# Tracing changes in an antibody Fv designed against a Pseudomonas protein

The target was a thioredoxin domain-containing protein from Pseudomonas, possibly a single domain of it.

Target sequence: MSVITIDDETFTVEVHQSKIPVVLAFISDNKASGRMKDVLDELAQDLGGKVKVAQKKFEATGMLEKNYDVQSAPTTLLIQTETVVGQYSSDWFKNKIESSLNL

Starting Fv, with VH and VL each numbered sequentially: VH: EVQLVESGAEVKKPGASVKVSCKASGYTFTNHFIHWVRQAPGQRLEWMGWILPYNGDTKYSQKFQDRVTITRDTSASTAYMELSSLRSEDTAIYYCARGLPPNVISLNGRSLGDFHYWGQGTLVTVSS VL: QSALTQPASVSGSPGQSITISCTGTSSDVGNLDYVSWFQQHPGKAPKLMLYDVSNRPSGVSSRFSGSKSGNTASLTISGLQAEDEADYYCSSEASDNGYVFGGGTKLTVL

Co-folded model of the target and the binder:
Amino acid sequence: MSVITIDDETFTVEVHQSKIPVVLAFISDNKASGRMKDVLDELAQDLGGKVKVAQKKFEATGMLEKNYDVQSAPTTLLIQTETVVGQYSSDWFKNKIESSLNL
Amino acid sequence: EVQLVESGAEVKKPGASVKVSCKASGYTFTNHFIHWVRQAPGQRLEWMGWILPYNGDTKYSQKFQDRVTITRDTSASTAYMELSSLRSEDTAIYYCARGLPPNVISLNGRSLGDFHYWGQGTLVTVSS
Amino acid sequence: QSALTQPASVSGSPGQSITISCTGTSSDVGNLDYVSWFQQHPGKAPKLMLYDVSNRPSGVSSRFSGSKSGNTASLTISGLQAEDEADYYCSSEASDNGYVFGGGTKLTVL
Repeated sequence: MSVITIDDETFTVEVHQSKIPVVLAFISDNKASGRMKDVLDELAQDLGGKVKVAQKKFEATGMLEKNYDVQSAPTTLLIQTETVVGQYSSDWFKNKIESSLNL
Repeated sequence: EVQLVESGAEVKKPGASVKVSCKASGYTFTNHFIHWVRQAPGQRLEWMGWILPYNGDTKYSQKFQDRVTITRDTSASTAYMELSSLRSEDTAIYYCARGLPPNVISLNGRSLGDFHYWGQGTLVTVSS
Repeated sequence: QSALTQPASVSGSPGQSITISCTGTSSDVGNLDYVSWFQQHPGKAPKLMLYDVSNRPSGVSSRFSGSKSGNTASLTISGLQAEDEADYYCSSEASDNGYVFGGGTKLTVL
């Protein structure tokens, strides 16, 4: 499995409509982003089929950056596409998503 | 740019209701909780409740749960807060604020900010 | 009475550092892992200065820092400036998925 590149136009199909969790990294040309891309390549190889691994070029004025309050690169998110049920809290969602990925 | 724009000031009599709107722009409205917070003159901030616009789920402060109703219109990217059976102590500025996304966490140690964007506030005056 | 207690006021001189505390007084707010801090000037909406104890949103000066120990969170402002004079509020998520604000602290710059 390989890392896919997305933008504001492909996000809905590749991320929102994904039937498995998505690891999405916002990337720029700095060294930390280069290291993150290496980590993403390993995740895609090791966890293919359990997660979709994606990257997007960081744009401070981008719609996705605004939607997820992404202020810098690299920033890596875990996005769960399941229907949300029950109580809502930062801890509840964090635990549910991390459990889905055994983090 | 992310913006929350609230409806204009209101003057109400005791026993009436008020409905304040909060129009969101610059992001996908259904992706974030929306909080309502009030502040009486010279008083502290009081959390009233939140809504998740994606599905309409709400949580209310115990203090307000019998009188507050929070709703949304996803086609208008707008949340609403209605407070009924108004009293003089309900005179306050009512704010909306953008909360966290419900289905996202940061994996590289960077967290997402709650209450990062606020509306300008709506003054509701309750007097006879 | 709030589950988060702040001093009513603090003061400092330009260039000094000051610290504002926020203490949990109920098990409902736990150990304050998700404390936020807000600055509010008169007539303005609150501005988020710190979240998750110590994280600064983009555009917030590094003079603002946060920490916690046990059930007390702290906001520290170094290099105090006249424009720092404002009201400061802490907030936390409660165990029932609601939210709580502290009573606020008025900072005066002398």

All structures and binding outcomes here are computed predictions, and none was tested by experiment.

## Round 1: VH L52T and G113S

With VH L52T and G113S, the Fv was predicted to bind about as tightly as the starting design. In CDR-H2, L52 had rested against target Y88, and the smaller threonine made no lasting contact. In CDR-H3, G113 had only grazed target D69, whereas serine offered it a hydrogen bond. The loss and gain may have cancelled, or neither may have mattered much. The starting design remained the current lead.

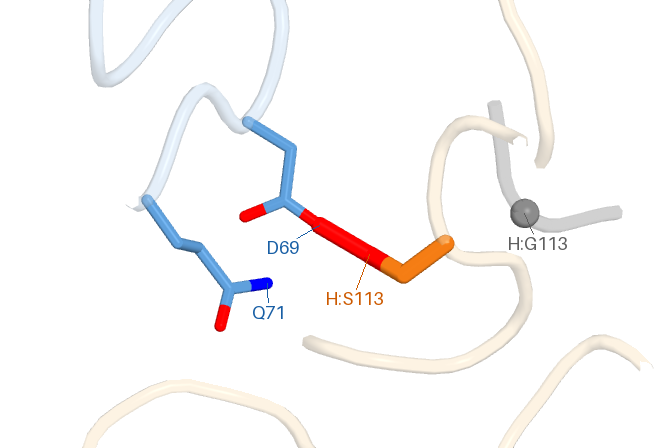
VH G113S near target D69 and Q71, with the old side chain in gray, the new one in orange and target residues in blue. In every panel, a dashed line is a polar contact in that particular model; the discussion ignores those that don't recur across predictions.

## Round 2: VH S106V and H116R

Owing to VH S106V and H116R together, the modelled complex strengthened. In CDR-H3, S106 had hardly reached target T76 and L77, but valine settled against L77, a natural partner for a nonpolar side chain. VH H116 had hydrogen-bonded to target D69, and arginine made this a salt bridge. VH N108 also gained contact with target M36 and a backbone hydrogen bond with target T76. This round could not apportion the credit, and both changes entered the current lead.

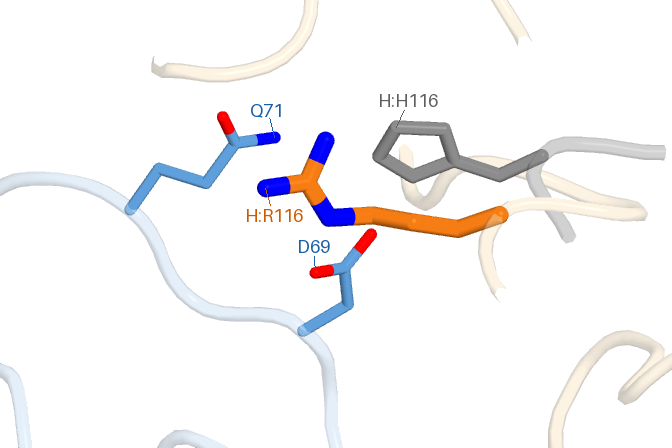
VH H116R beside target D69 and Q71.

## Round 3: VH Y54N

VH Y54N was expected to leave binding much as it was. The CDR-H2 tyrosine had leaned on target H16, while the shorter asparagine found no regular partner. That ring contact probably contributed little. The current lead kept Y54.

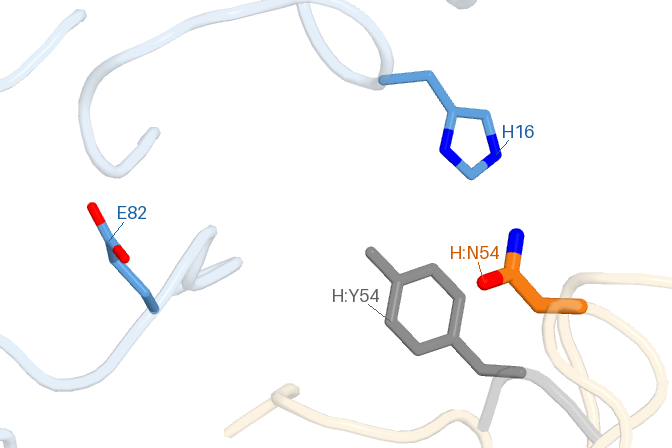
VH Y54N with target H16 and E82.

## Round 4: VH H32N

For VH H32N, the direction of predicted binding was sharply upward. The CDR-H1 histidine had both pressed against target N67 and hydrogen-bonded to its backbone. Asparagine kept only the hydrogen bond. Neighbouring VH N31 moved against N67, while VH V2 and Y27 lost their respective contacts with target K66 and N67.

A smaller polar side chain may have let the loop sit more comfortably on this target helix, although the contacts alone do not explain so large a gain. N32 joined the current lead.

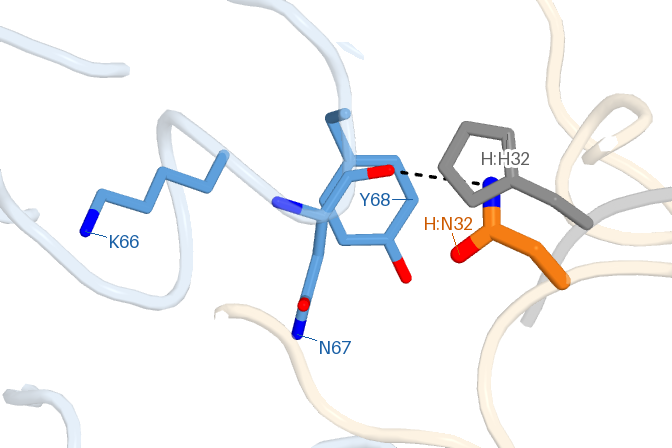
VH H32N alongside target K66, N67 and Y68.

## Round 5: VH N31K

In the case of VH N31K, predicted binding suffered. The CDR-H1 asparagine had touched both target N67 and Y68, but lysine kept only N67. New contacts with N67 from VH Y27, N32 and P101 did not compensate. A long, charged side chain seemed a poorer fit beside Y68 than a compact amide, and N31 stayed.

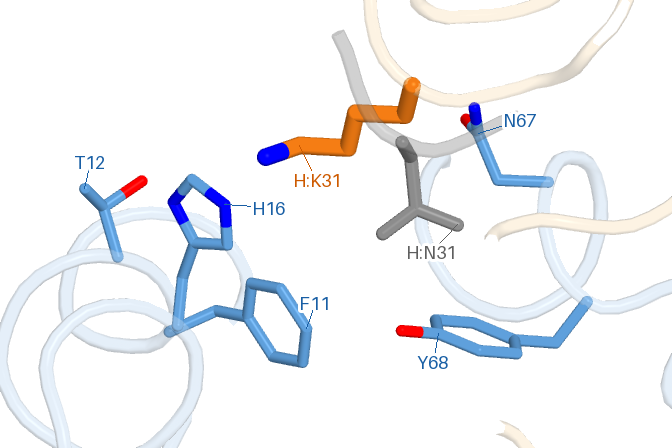
VH N31K with target F11, T12, H16, N67 and Y68.

## Round 6: VH I105M

With VH I105M, the Fv was predicted to bind just about like the current lead. Both residues made a backbone hydrogen bond with target L78 and lay against target L78 and K94. VH L112 also picked up contact with target L77. Backbone pairing is available to most amino acids, which may explain why this CDR-H3 position accepted either nonpolar side chain. I105 was retained.

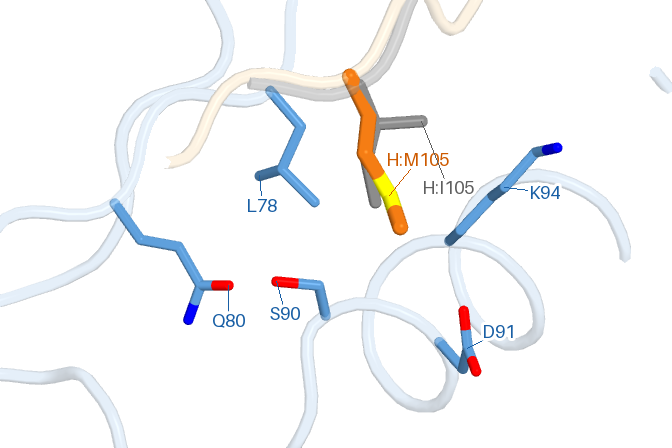
VH I105M among target L78, Q80, S90, D91 and K94.

## Round 7: VH N103F and V104T

Owing to VH N103F and V104T, the computed complex weakened. At CDR-H3 position 103, phenylalanine preserved the backbone bond and contact with target Q80 and also reached target T81, E82 and V85. VH V104 had nestled against target Y68, L77 and I79, but threonine lost I79. Around target N67, VH Y27 and N32 gained interactions, while VH T28 lost a hydrogen bond and N31 lost contact.

Threonine resembles valine in shape but brings a hydroxyl into a largely nonpolar patch. That was a plausible cost, though the phenylalanine could also have been responsible. Neither change was kept.

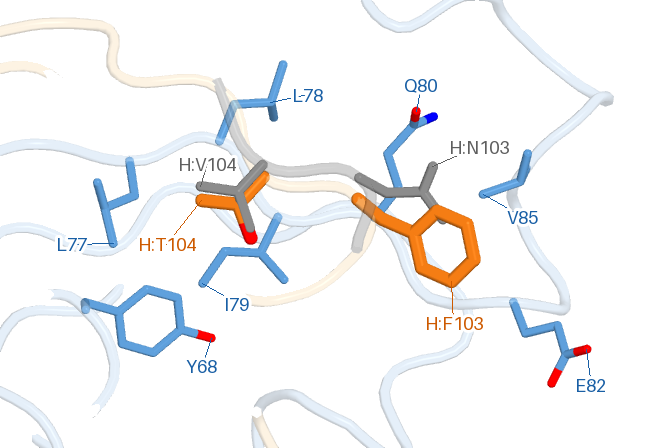
VH N103F and V104T with target Y68, L77, L78, I79, Q80, E82 and V85.

## Round 8: VH P101Q

VH P101Q was expected to weaken binding greatly. The CDR-H3 proline had sat against target Y68, and glutamine traded that for a hydrogen bond to the backbone of target N67. VH N31 and N32 lost their hold on N67, and VH V104 left target I79. New hydrogen bonds from VH R110 to target Q71 and T75, and from VH S111 to target Y68, did not rescue it. Proline restricts the backbone, so replacing it may have unsettled the loop. The current lead kept P101.

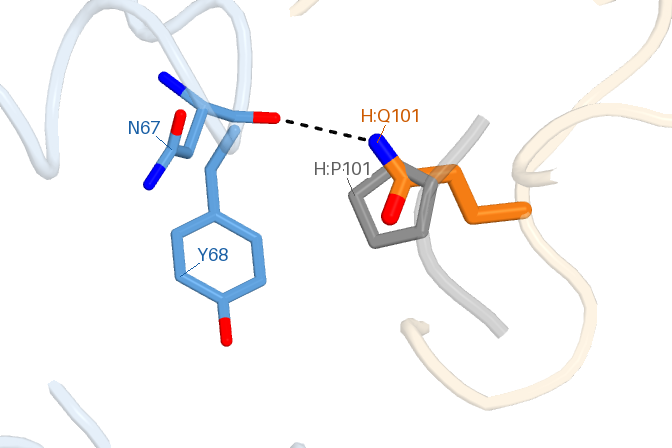
VH P101Q next to target N67 and Y68.

## Round 9: VH R110K

For VH R110K, predicted binding moved in neither direction. Arginine and lysine alike only brushed target Q71 and T75, and framework residue VH V2 regained contact with target K66. Exchanging positive side chains at so lightly engaged a CDR-H3 position apparently mattered little. R110 remained.

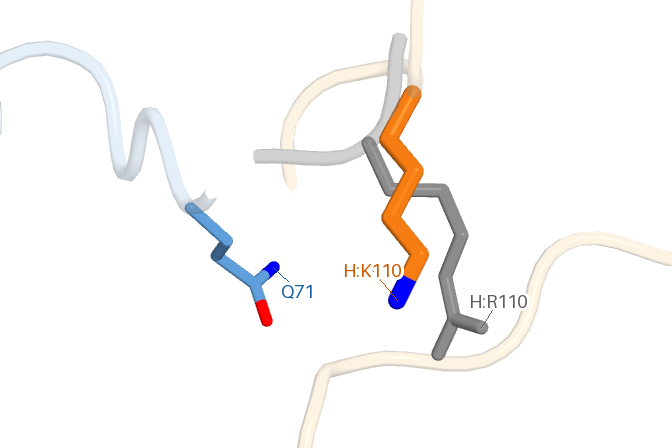
VH R110K near target Q71.

## Round 10: VH Y54M and V104L

As for VH Y54M and V104L, predicted binding suffered. At CDR-H2 position 54, neither the current lead's tyrosine nor methionine held a consistent target contact. In CDR-H3, leucine kept valine's contacts with target Y68 and L77 but lost target I79. VH V2 again reached target K66.

Position 54 had already tolerated asparagine, making V104L the likelier cause, though it was not tested alone. Since both threonine and leucine lost I79, this site may need valine's shape as well as its nonpolar character. Both changes were dropped.

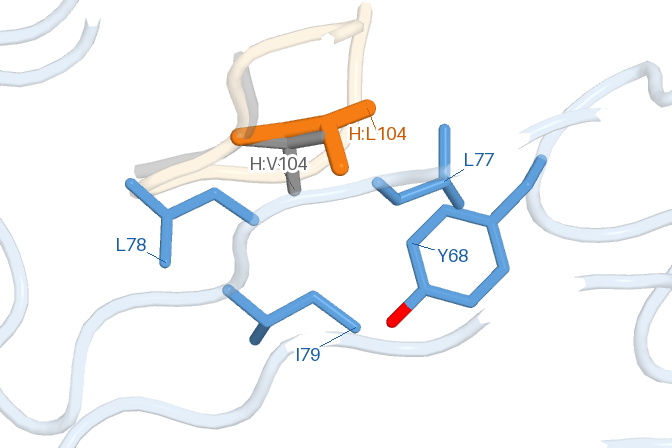
VH V104L against target Y68, L77, L78 and I79.

## Round 11: VH P101E

With VH P101E, the Fv was predicted to bind far more loosely. Glutamate kept proline's contact with target Y68 and added a hydrogen bond to it. However, VH T28 lost its hydrogen bonds to target N67, and VH N31 lost contact there too.

Touching Y68 was evidently not enough. Neutral glutamine and charged glutamate both disturbed CDR-H1, suggesting that proline's compact, rigid ring helped the two loops sit together on the target. P101 stayed.

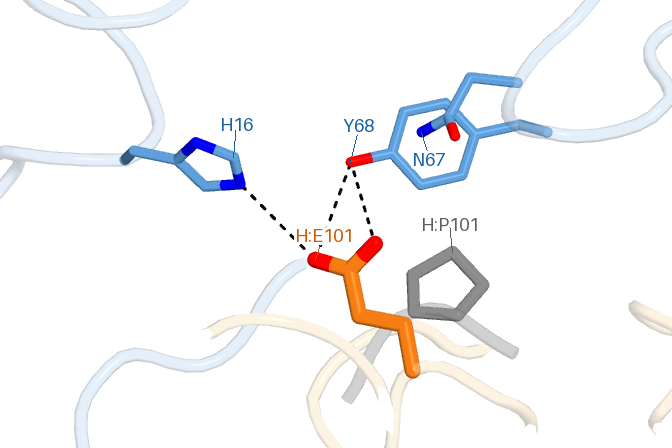
VH P101E with target H16, N67 and Y68.

## Round 12: VH L107T and R116Y

Owing to VH L107T and R116Y, the modelled complex weakened severely. In CDR-H3, L107 had fitted among target V23, T76, L77, L78 and I97. Threonine kept the backbone pairing with T76 and added a hydrogen bond there, but otherwise lay only against target K94 and I97. Tyrosine at VH 116 gave up the salt bridge to target D69 and found no replacement.

Elsewhere, VH R98 took up a salt bridge with D69, and VH R110 bonded to target Q71 and T75. VH L112 left target Y68, and VL S58 lost its hydrogen bond to Q71. A short polar residue in leucine's hydrophobic pocket was a likely cost, but the two changes were not separated. Neither was carried forward.

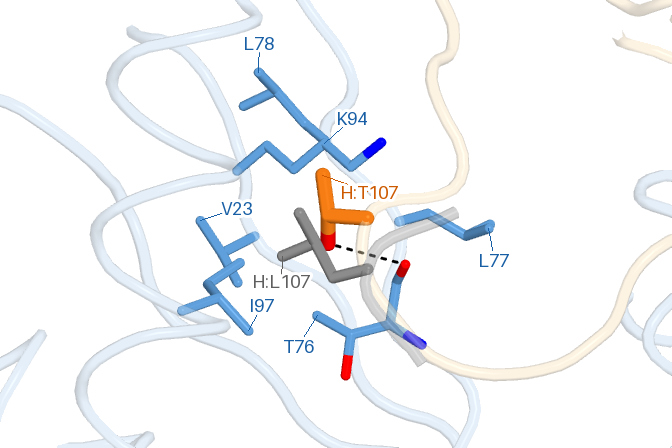
VH L107T among target V23, T76, L77, L78, K94 and I97.

## Round 13: VH R116S

VH R116S was expected to improve binding. Arginine had lain against target D69 in a salt bridge, whereas serine scarcely reached it. Meanwhile, VH N103 gained backbone hydrogen bonding with target T81, and VH V2 touched target K66.

Exposed salt bridges often yield little because both charges must shed water, and a small residue may have let CDR-H3 settle better. In hindsight, this pointed toward S106V as the useful change in round 2, and away from the lost salt bridge as the problem in round 12. S116 entered the current lead.

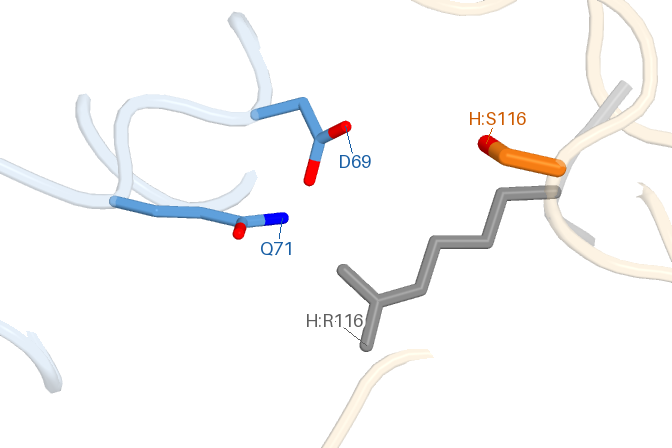
VH R116S beside target D69 and Q71.

## Round 14: VH R98K

For VH R98K, the direction of predicted binding was steeply downward. At the base of CDR-H3, arginine had hydrogen-bonded to the backbone of target K66. Lysine did so too, adding a bond to the backbone of target N67 and a salt bridge with target D69. VH Y27 and N32 gained interactions with N67, but VH T28 lost a hydrogen bond to it and N31 lost contact. VH L107 also slipped away from target V23.

Arginine's broad, flat guanidinium group may have organised the surrounding loops in a way that charge alone could not. R98 was retained.

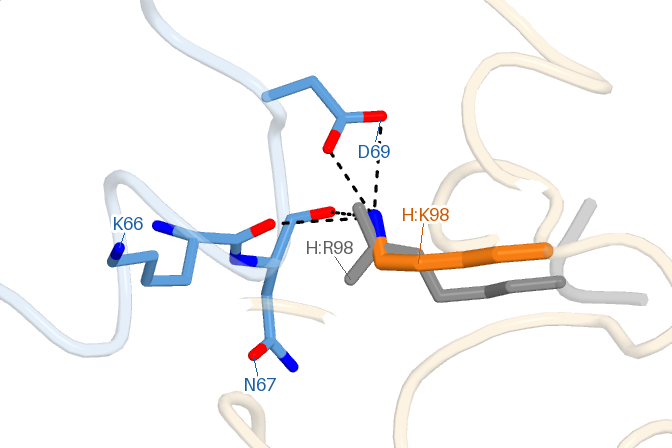
VH R98K with target K66, N67 and D69.

## Round 15: VH N108I

In the case of VH N108I, predicted binding was essentially unaffected. The CDR-H3 asparagine had touched target M36 and I97 and paired with the backbone of target T76. Isoleucine preserved all this and added contact with target T76 and L101. VH L107 gained interactions with target K94, while VH I105 left target S90. The extra nonpolar contact brought no clear benefit, perhaps because the backbone bond mattered more. The current lead kept N108.

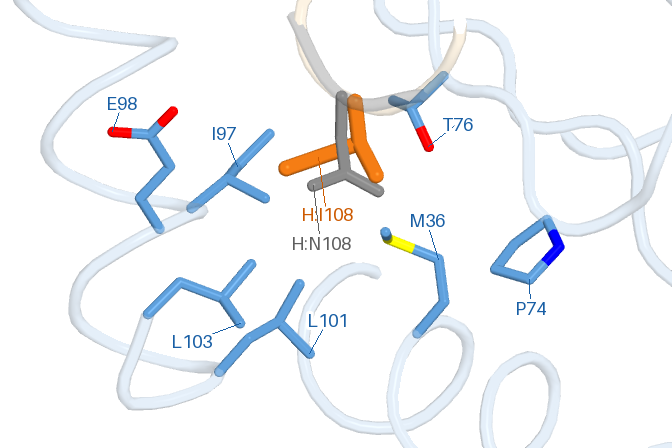
VH N108I among target M36, P74, T76, I97, E98, L101 and L103.

## Round 16: VH N108I and L112F

With VH N108I and L112F, the Fv was predicted to bind much like the current lead. Isoleucine again kept asparagine's interactions and reached target L101. Further along CDR-H3, L112 had only skimmed target Y68, whereas phenylalanine rested against it. VH I105 and L107 gained contact with target L78 and K94, respectively. As N108I alone had been neutral, the aromatic ring appeared to add little. Neither change was adopted.

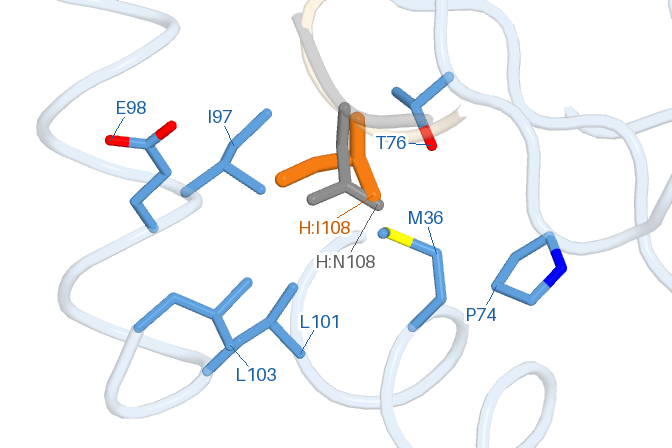
VH N108I with target M36, P74, T76, I97, E98, L101 and L103.

## The best design and what the target wants

The best design came from round 13. It carried VH H32N, S106V and H116S, the last by way of arginine. Its interface was modelled with confidence, and it was predicted to bind far better than the starting Fv.

Final sequence: VH: EVQLVESGAEVKKPGASVKVSCKASGYTFTNNFIHWVRQAPGQRLEWMGWILPYNGDTKYSQKFQDRVTITRDTSASTAYMELSSLRSEDTAIYYCARGLPPNVIVLNGRSLGDFSYWGQGTLVTVSS VL: QSALTQPASVSGSPGQSITISCTGTSSDVGNLDYVSWFQQHPGKAPKLMLYDVSNRPSGVSSRFSGSKSGNTASLTISGLQAEDEADYYCSSEASDNGYVFGGGTKLTVL

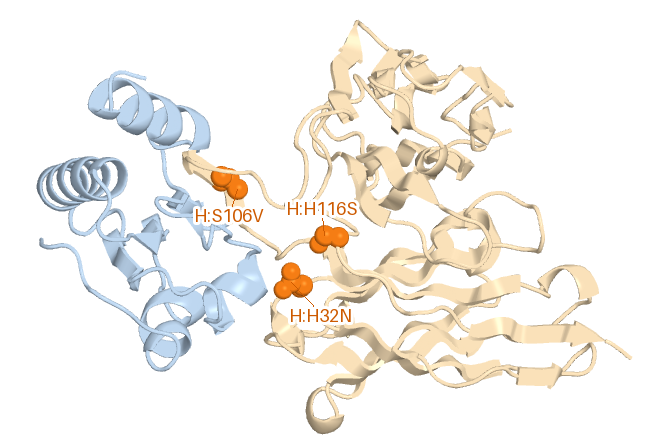
The whole final complex, with the target in pale blue, the binder in pale orange and side chains that differ from the start as orange spheres.

The predictions favor a binder that holds two neighbouring sites, almost entirely through VH. At the target strand spanning T76 to I79, CDR-H3 paired backbone to backbone and laid down nonpolar side chains. The favored residues were valine at VH 104 against target Y68, L77 and I79, valine at VH 106 against L77, and leucine at VH 107 reaching target V23, F93 and I97. These preferences were inferred from paired changes. VH 105 accepted isoleucine or methionine, and VH 108 asparagine or isoleucine, with their backbone bonds intact.

At the target's helical K66 to Y68, the predictions favor compact polar residues at VH T28, N31 and N32, supported by arginine at VH 98 and proline at VH 101. Near target D69, a small serine at VH 116 was preferred to a salt-bridging arginine.

The predictions argue against lysine at VH 31 or 98, long polar side chains at VH 101, and probably threonine at VH 104 or 107 and leucine at VH 104. Extra hydrogen bonds, salt bridges or bulk were no guarantee of better predicted binding, especially when they disturbed the hold of CDR-H1 on target N67.